Designing a minibinder against a DUF6265 protein

The target is a DUF6265 domain-containing protein from Bacteroidota, and the sequence used here may be a single domain of it. The binding site spans several strands and nearby loops.

Target sequence: MKKLFVIIAALLFTSQVYSQQNTSKEFEKLKWLCGTWKRSNSKPGQSGTETWVATSPAKLTGKGVTMRGTDTAFVEKLSIVIKGGDIFYVADVSGNPEPVYFKMTTITADGFVCENPEHDFPKKIAYQLIGSRINASISGNGKNIAYNFERLK

Starting design, an 84-residue minibinder: ELYKLLKDFIEYGFKNVLTDEDEKAIKKTFSKYSEKELKDLSDFANDMFFEYLKKYKDYFRVIEVFDQFYDIIDFALAKKRKEK

Predicted starting complex, target first:
């Protein structure tokens, strides 16, 4: 009995450690996002930037700023975090009562897809790095909105 | 008049899900206006977008609704340019 319990506990511990190492390796693939990005497809009279920094081994902190002329029109607090063995894209937008979590479902060397099927819109956020550009989108319910960026720094 | 039409359509779009029939009807309505009027309408839509960002508590809903109307206006503009 004691030996069987110890073996079972060791298997559970080993599985958890392996999962955390795999998640950390997947998270490292996202480090290309760090930097400052200027939106290239803003509507006339608007501009936007998105800035990402690594603030811990398990967190990227982001900030989206939309300008109307010279005025800051709104700020989006963003993060990418490891939580419970998964990686989440988190949008904490000014004026919304709660942050929205999108779970990473695909991570490649140069892109990611994250999803929240319980959210009305968007249900999916995707980023694809192409050279010094990001082709990003938000989508759901048959609708797709493009957010294209060029690296500034 | 045109700006009031857009404003009324946007308010409807916030309270409802626009159907394909709704979009066709709105596109038909905007097709009656000149390229210049539709360009001015696009600028007005952008002003309304920022107004709604301040007053509406659902940022993603504002993005969703206004993207539909940007697409409708852009379609009408493209059609006017093709007719020249």
């Amino acid at each position: 009995m004691k030996k069987l319990f110890v073996i079972i506990a060791a298997l559970l511990f080993t599985s958890q450690v392996y999962s955390q190492q795999n998640t950390s390796k997947e998270f490292e693939k996202l480090k290309w996002l760090c930097g400052t990005w200027k939106r290239s497809n803003s509507k006339p009279g608007q501009s936007g930037t998105e800035t990402w920094v690594a603030t811990s081994p398990a967190k990227l902190t982001g900030k989206g700023v939309t300008m109307r002329g010279t005025d800051t029109a709104f700020v989006e607090k963003l993060s990418i975090v490891i939580k419970g063995g998964d990686i989440f894209y988190v949008a904490d937008v000014s004026g919304n009562p709660e942050p929205v979590y999108f779970k990473m479902t695909t991570i490649t060397a140069d892109g990611f897809v994250c999803e929240n099927p319980e959210h009305d819109f968007p249900k999916k956020i995707a980023y694809q790095l192409i050279g010094s550009r990001i082709n990003a989108s938000i989508s759901g319910n048959g609708k797709n909105i493009a957010y294209n960026f060029e690296r500034l720094k | 008049e045109l700006y009031k039409l857009l404003k009324d359509f946007i308010e409807y779009g916030f309270k409802n899900v626009l159907t394909d029939e709704d979009e066709k009807a709105i596109k038909k309505t905007f097709s009656k206006y000149s390229e210049k009027e539709l360009k001015d309408l696009s600028d007005f839509a952008n002003d309304m977008f920022f107004e709604y960002l301040k007053k509406y508590k659902d940022y993603f809903r504002v993005i969703e609704v206004f993207d539909q109307f940007y697409d409708i206006i852009d379609f009408a503009l493209a059609k006017k340019r093709k007719e020249k």

All structures and outcomes here are computed rather than measured, with each mutation judged by how a model rates the predicted interface. Each variant is made from, and compared with, the best design so far, called the working design. Mutations always refer to the binder.

1. What does F50M/I63F do? F50, on binder helix 3, lies against target Q46, T66, R68 and A73, while I63, on helix 4, only grazes target I138, I145 and Y147. Prediction: Predicted binding is greatly reduced, and the binder can no longer be placed reliably. Methionine may cover the strands less well than a flat ring, or phenylalanine may crowd position 63, but the two effects cannot be separated.

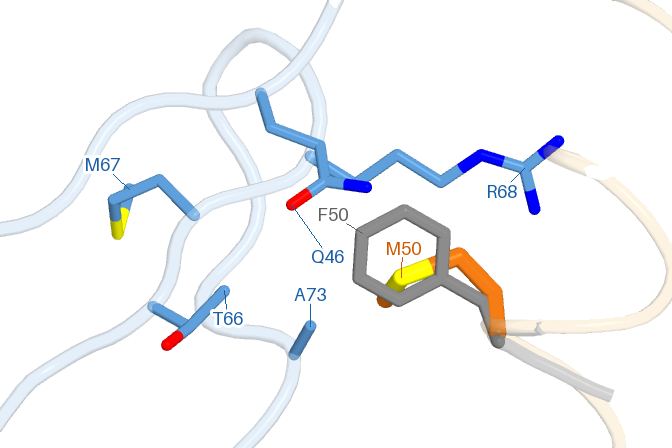
F50M is overlaid on the earlier design's pose, with the old side chain gray, the new one orange and target Q46, T66, M67, R68 and A73 blue. Throughout, dashed lines are the polar contacts of just the one model drawn; only those that persist from model to model count as bonds in the text.

2. Binder D67, on helix 4, rests against target I145. What follows from D67L? Prediction: Predicted affinity decreases sharply, and no dependable pose emerges. Although leucine seems a natural partner for isoleucine, this part of the site also holds lysines, which probably favor an acidic side chain.

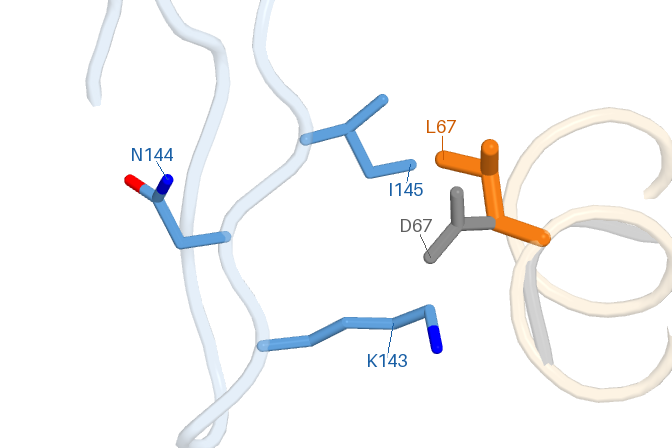
D67L is overlaid on the earlier design's pose beside target K143, N144 and I145.

3. Binder N46, on helix 3, hydrogen-bonds to target Q46 and to the backbone of target P44. How does N46Q fare? Prediction: Predicted binding is reduced, and the binder's placement becomes uncertain. Glutamine keeps the amide but adds a carbon, which may push the group out of position for those bonds.

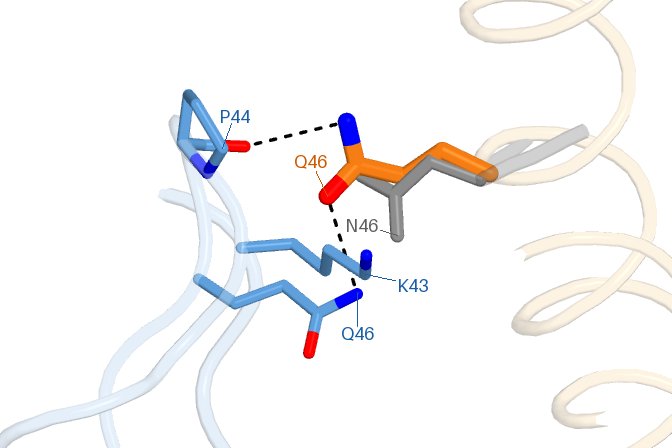
N46Q is shown with target K43, P44 and Q46.

4. Binder D74, on helix 4, forms a salt bridge with target K43. What is the effect of D74E? Prediction: Predicted affinity increases, and this variant becomes the working design. E74 now leans on target P44, while binder D67 and D71 take over the pairing with K43. The longer side chain seems to add packing while leaving the lysine to other acids on the helix.

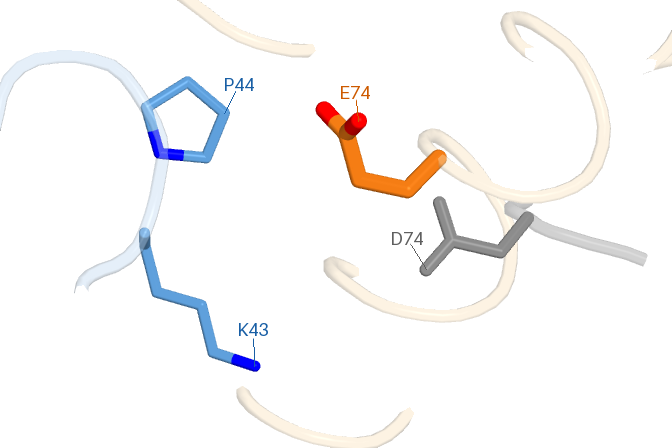
D74E is shown with target K43 and P44.

5. Binder Y70, on helix 4, lies along target K43 and hydrogen-bonds to target Q46. What happens with Y70Q? Prediction: Predicted binding is reduced. Q70 hardly reaches K43 and makes no bond to Q46. Binder D71 also loses its salt bridge to K43, and binder Y59 its backbone hydrogen bond to target N96. Tyrosine probably offers both a broad surface for the lysine and the reach for a hydrogen bond.

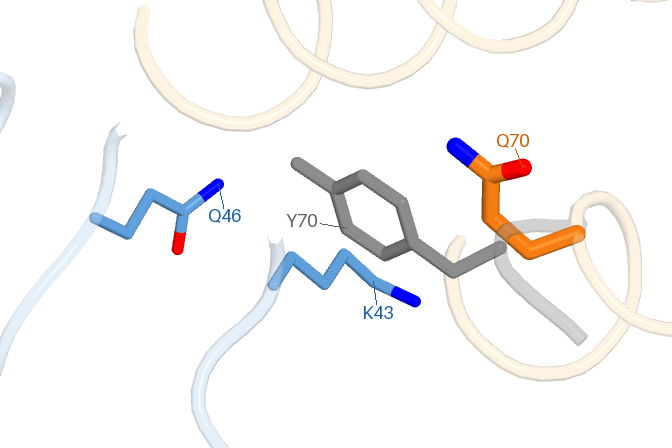
Y70Q is shown with target K43 and Q46.

6. How does F50L/D67H compare? Binder F50 covers target Q46, T66, R68 and A73, and binder D67 pairs with target K43 while touching I145. Prediction: Predicted affinity decreases. L50 keeps only R68 and A73, and H67 keeps only I145. The bonds from binder Y70 to target Q46 and binder D71 to target K43 disappear, although binder N46 now touches K43 and binder E64 pairs with target K143. Less coverage at 50 and lost charge at 67 could both contribute.

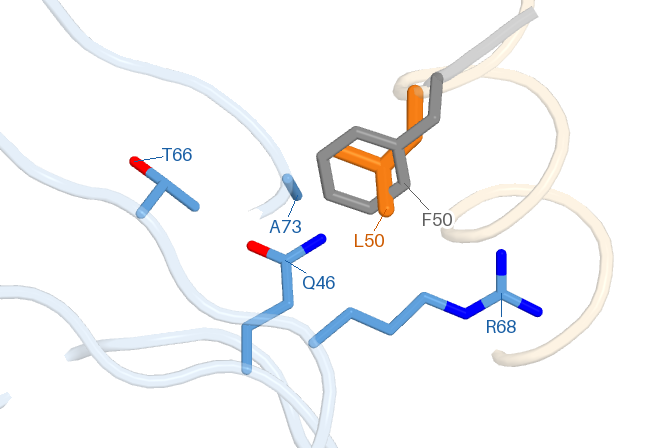
F50L is shown with target Q46, T66, R68 and A73.

7. Binder K57, in the loop between helices 3 and 4, brushes target G95, N96 and P97. What does K57F do? Prediction: Predicted binding is essentially unchanged, and the working design keeps K57. F57 merely skims G95 and N96, suggesting that this target loop offers the ring nowhere to bury itself.

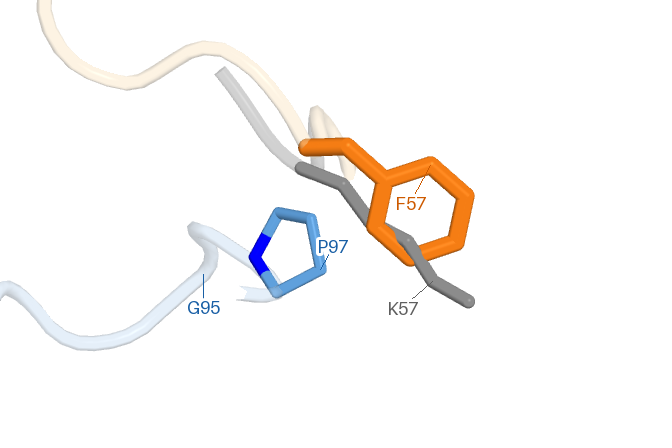
K57F is shown with target G95 and P97.

8. What comes of Y52M/Q68E? Binder Y52, on helix 3, has no lasting contact with the target, and binder Q68, on helix 4, only grazes target K143. Prediction: Predicted binding is improved, and both mutations join the working design. E68 settles against K143 and forms a salt bridge, while M52 stays out of the interface. The new charge pair is a plausible explanation, but neither mutation is tested alone.

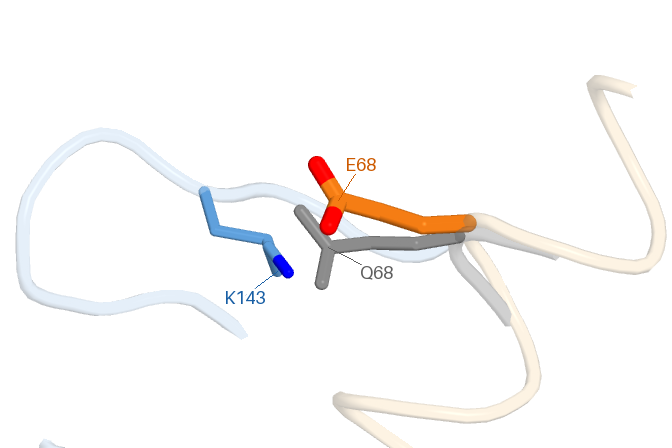
Q68E is shown with target K143.

9. K84, the binder's last residue, makes no consistent contact with the target. How does K84Q fare? Prediction: Predicted binding is about unchanged, and the mutation is not kept. Q84 likewise finds no partner, so its chemistry probably matters little to the interface.

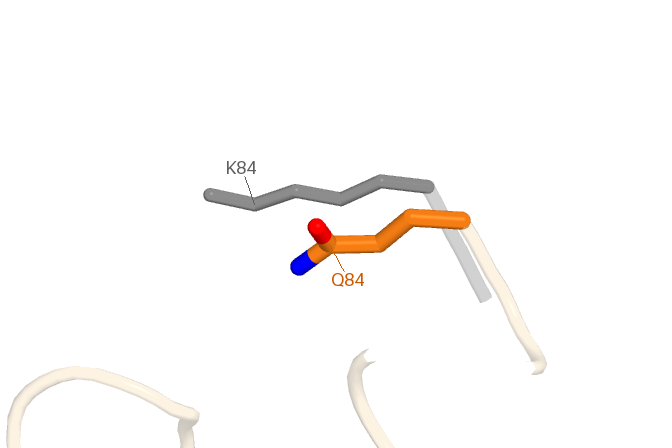
K84Q is shown with no target residue close enough to draw.

10. What is the effect of F60W/D67H? Binder F60, on helix 4, nestles against target A91, H119, F121 and P122, while binder D67 pairs with target K43 and touches I145. Prediction: There is a large decrease in predicted affinity. W60 leaves A91 and picks up target V93 and I138, and H67 loses the salt bridge. Binder E74 comes away from target P44, and target K143 gains a salt bridge with binder E64 but also sits near the like charge of binder R61. A bulkier ring and a missing acid may together shift helix 4.

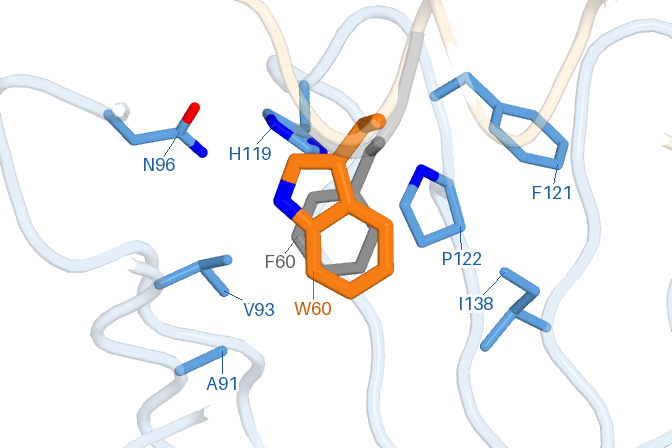
F60W is shown with target A91, V93, N96, H119, F121, P122 and I138.

11. What does D67H do alone, replacing the acid that contacts target K43 and I145? Prediction: Predicted binding is reduced. H67 retains I145 but not the bridge to K43, which pairs with binder E74 instead. Again, binder E64 pairs with target K143 and binder R61 comes close to it. Since leucine also fares worse here, the negative charge probably matters. The loss is smaller than with F60W/D67H, implying that tryptophan carries its own cost, at least alongside H67.

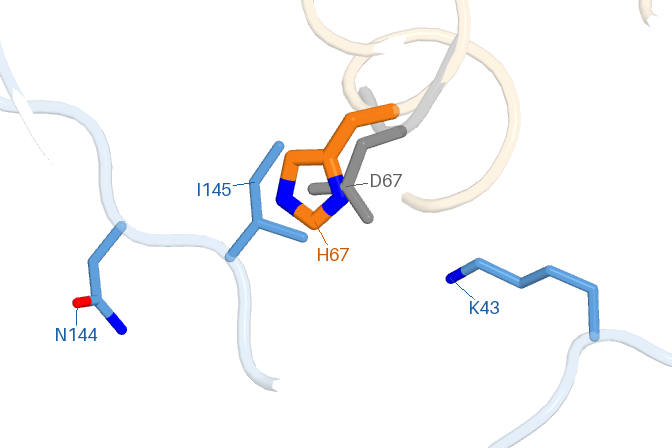
D67H is shown with target K43, N144 and I145.

12. How does Y70E fare, putting an acid in place of the ring that lies along target K43 and bonds to target Q46? Prediction: Predicted affinity decreases steeply. The pose is too uncertain to read contacts from. A possible charge pair with K43 apparently cannot replace the ring, and another acid beside binder D67, D71 and E74 may add repulsion.

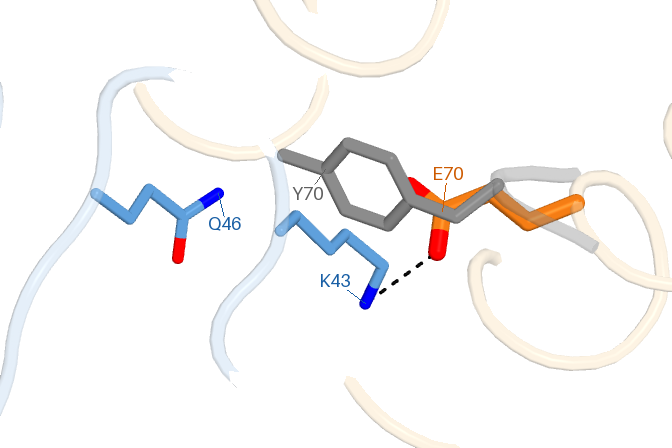
Y70E is shown with target K43 and Q46.

13. Binder Y56, in the loop after helix 3, makes only glancing contact with target G95. What follows from Y56S? Prediction: Predicted binding is improved, and Y56S is carried forward. Binder S56 and D58 both gain backbone hydrogen bonds to target N96, and binder F50 now reaches target F74. A small side chain may let the loop settle closer to the target.

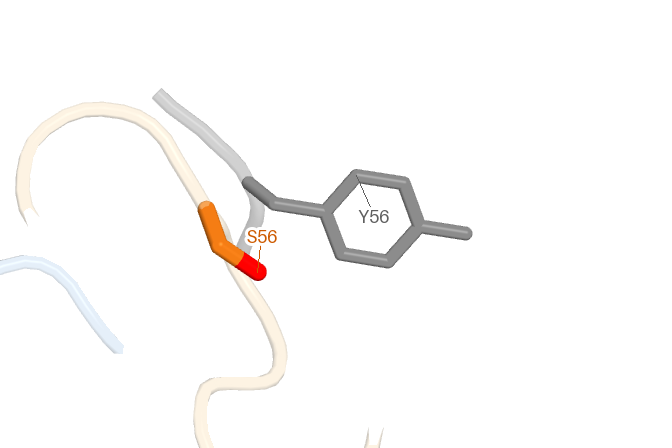
Y56S is shown with no target residue close enough to draw.

14. What does S56K/Y59N do? Binder S56 and Y59 each make a backbone hydrogen bond to target N96. Y59, on helix 4, also lies against target F74, E76, V93 and N96 and hydrogen-bonds to E76. Prediction: Predicted affinity decreases. K56 only brushes target G95. N59 keeps F74 and the N96 bond and adds a bond to the backbone of target S94, but gives up E76 and V93. Binder D58 loses N96, binder F50 loses F74, and binder F60 trades target F102 for V93. An unsettled loop, the missing ring or both could be responsible.

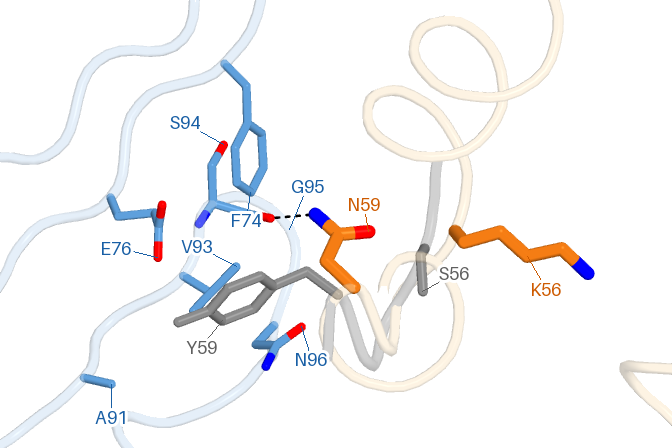
Y59N and S56K are shown with target F74, E76, A91, V93, S94, G95 and N96.

15. What happens with Y70K, which puts a positive charge where tyrosine meets target K43 and Q46? Prediction: Predicted binding is strongly reduced. K70 still touches K43 but has no bond to Q46. Backbone hydrogen bonds from binder D43 to target R68 and binder S56 to target N96 vanish, as does binder F50's contact with target F74. Repulsion from K43 may contribute, but losses with neutral, acidic and basic replacements point to a need for tyrosine's shape and hydroxyl.

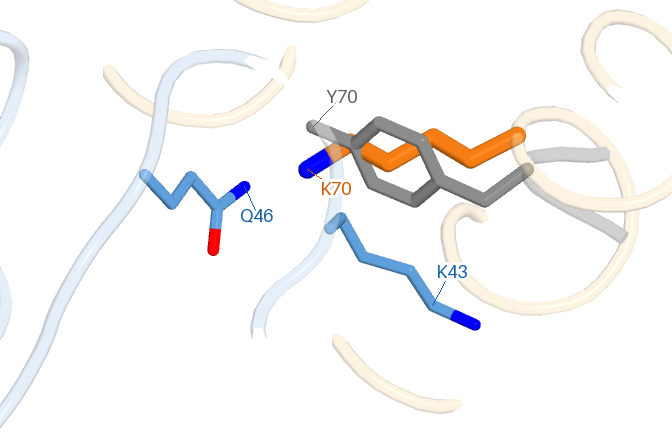
Y70K is shown with target K43 and Q46.

16. Binder L53, on helix 3, sits against target F74. What is the effect of L53F? Prediction: Predicted affinity decreases greatly. F53 touches target F74 and V93, and binder F49 also reaches F74. However, binder Y59 loses its contact with F74, and binder S56 and D58 lose their backbone bonds to target N96. The larger ring seems to gain its contacts by displacing more useful ones.

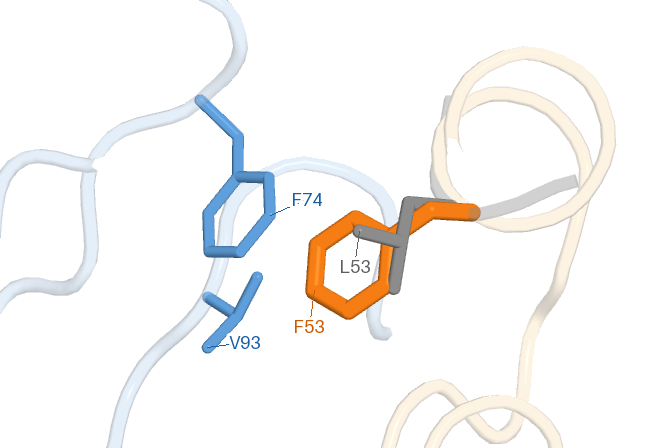
L53F is shown with target F74 and V93.

The best design overall is variant 13, which carries Y52M/Y56S/Q68E/D74E. Its predicted binding is greatly improved over the start, and its interface is modelled with confidence.

Final sequence: ELYKLLKDFIEYGFKNVLTDEDEKAIKKTFSKYSEKELKDLSDFANDMFFEMLKKSKDYFRVIEVFDEFYDIIEFALAKKRKEK

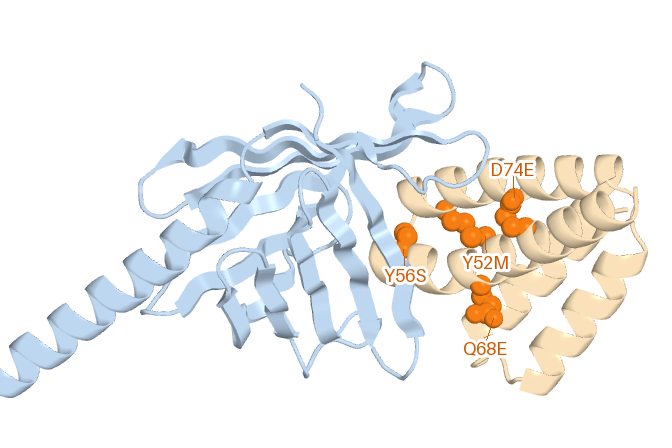
The final complex has the target in pale blue, the binder in pale orange and the side chains that differ from the start as orange spheres.

The predictions favor a closely fitted hydrophobic center. Binder F50 covers the strands around target T66, A73 and F74, and binder L53 and Y59 also meet F74, with Y59 hydrogen-bonding to target E76. Binder F60 fits among target A91, V100, F102, H119 and P122. Extra bulk is disfavored at 53 and probably at 60, while the case for keeping rings at 50 and 59 rests on contacts and paired mutations.

Around that center, the predictions favor acids facing the target's basic residues: binder D67 and D71 toward K43, D67 and E68 toward K143, and D47 toward R68. At binder position 74, they prefer glutamate, which reaches target P44. They also favor the short amide of binder N46 and the tyrosine at 70, both bonded to target Q46, and a small residue at 56, with the loop bonded to target N96. They argue against removing the charge at 67, lengthening the amide at 46, replacing Y70 with a flexible polar or charged side chain, and adding contacts that dislodge those already in place.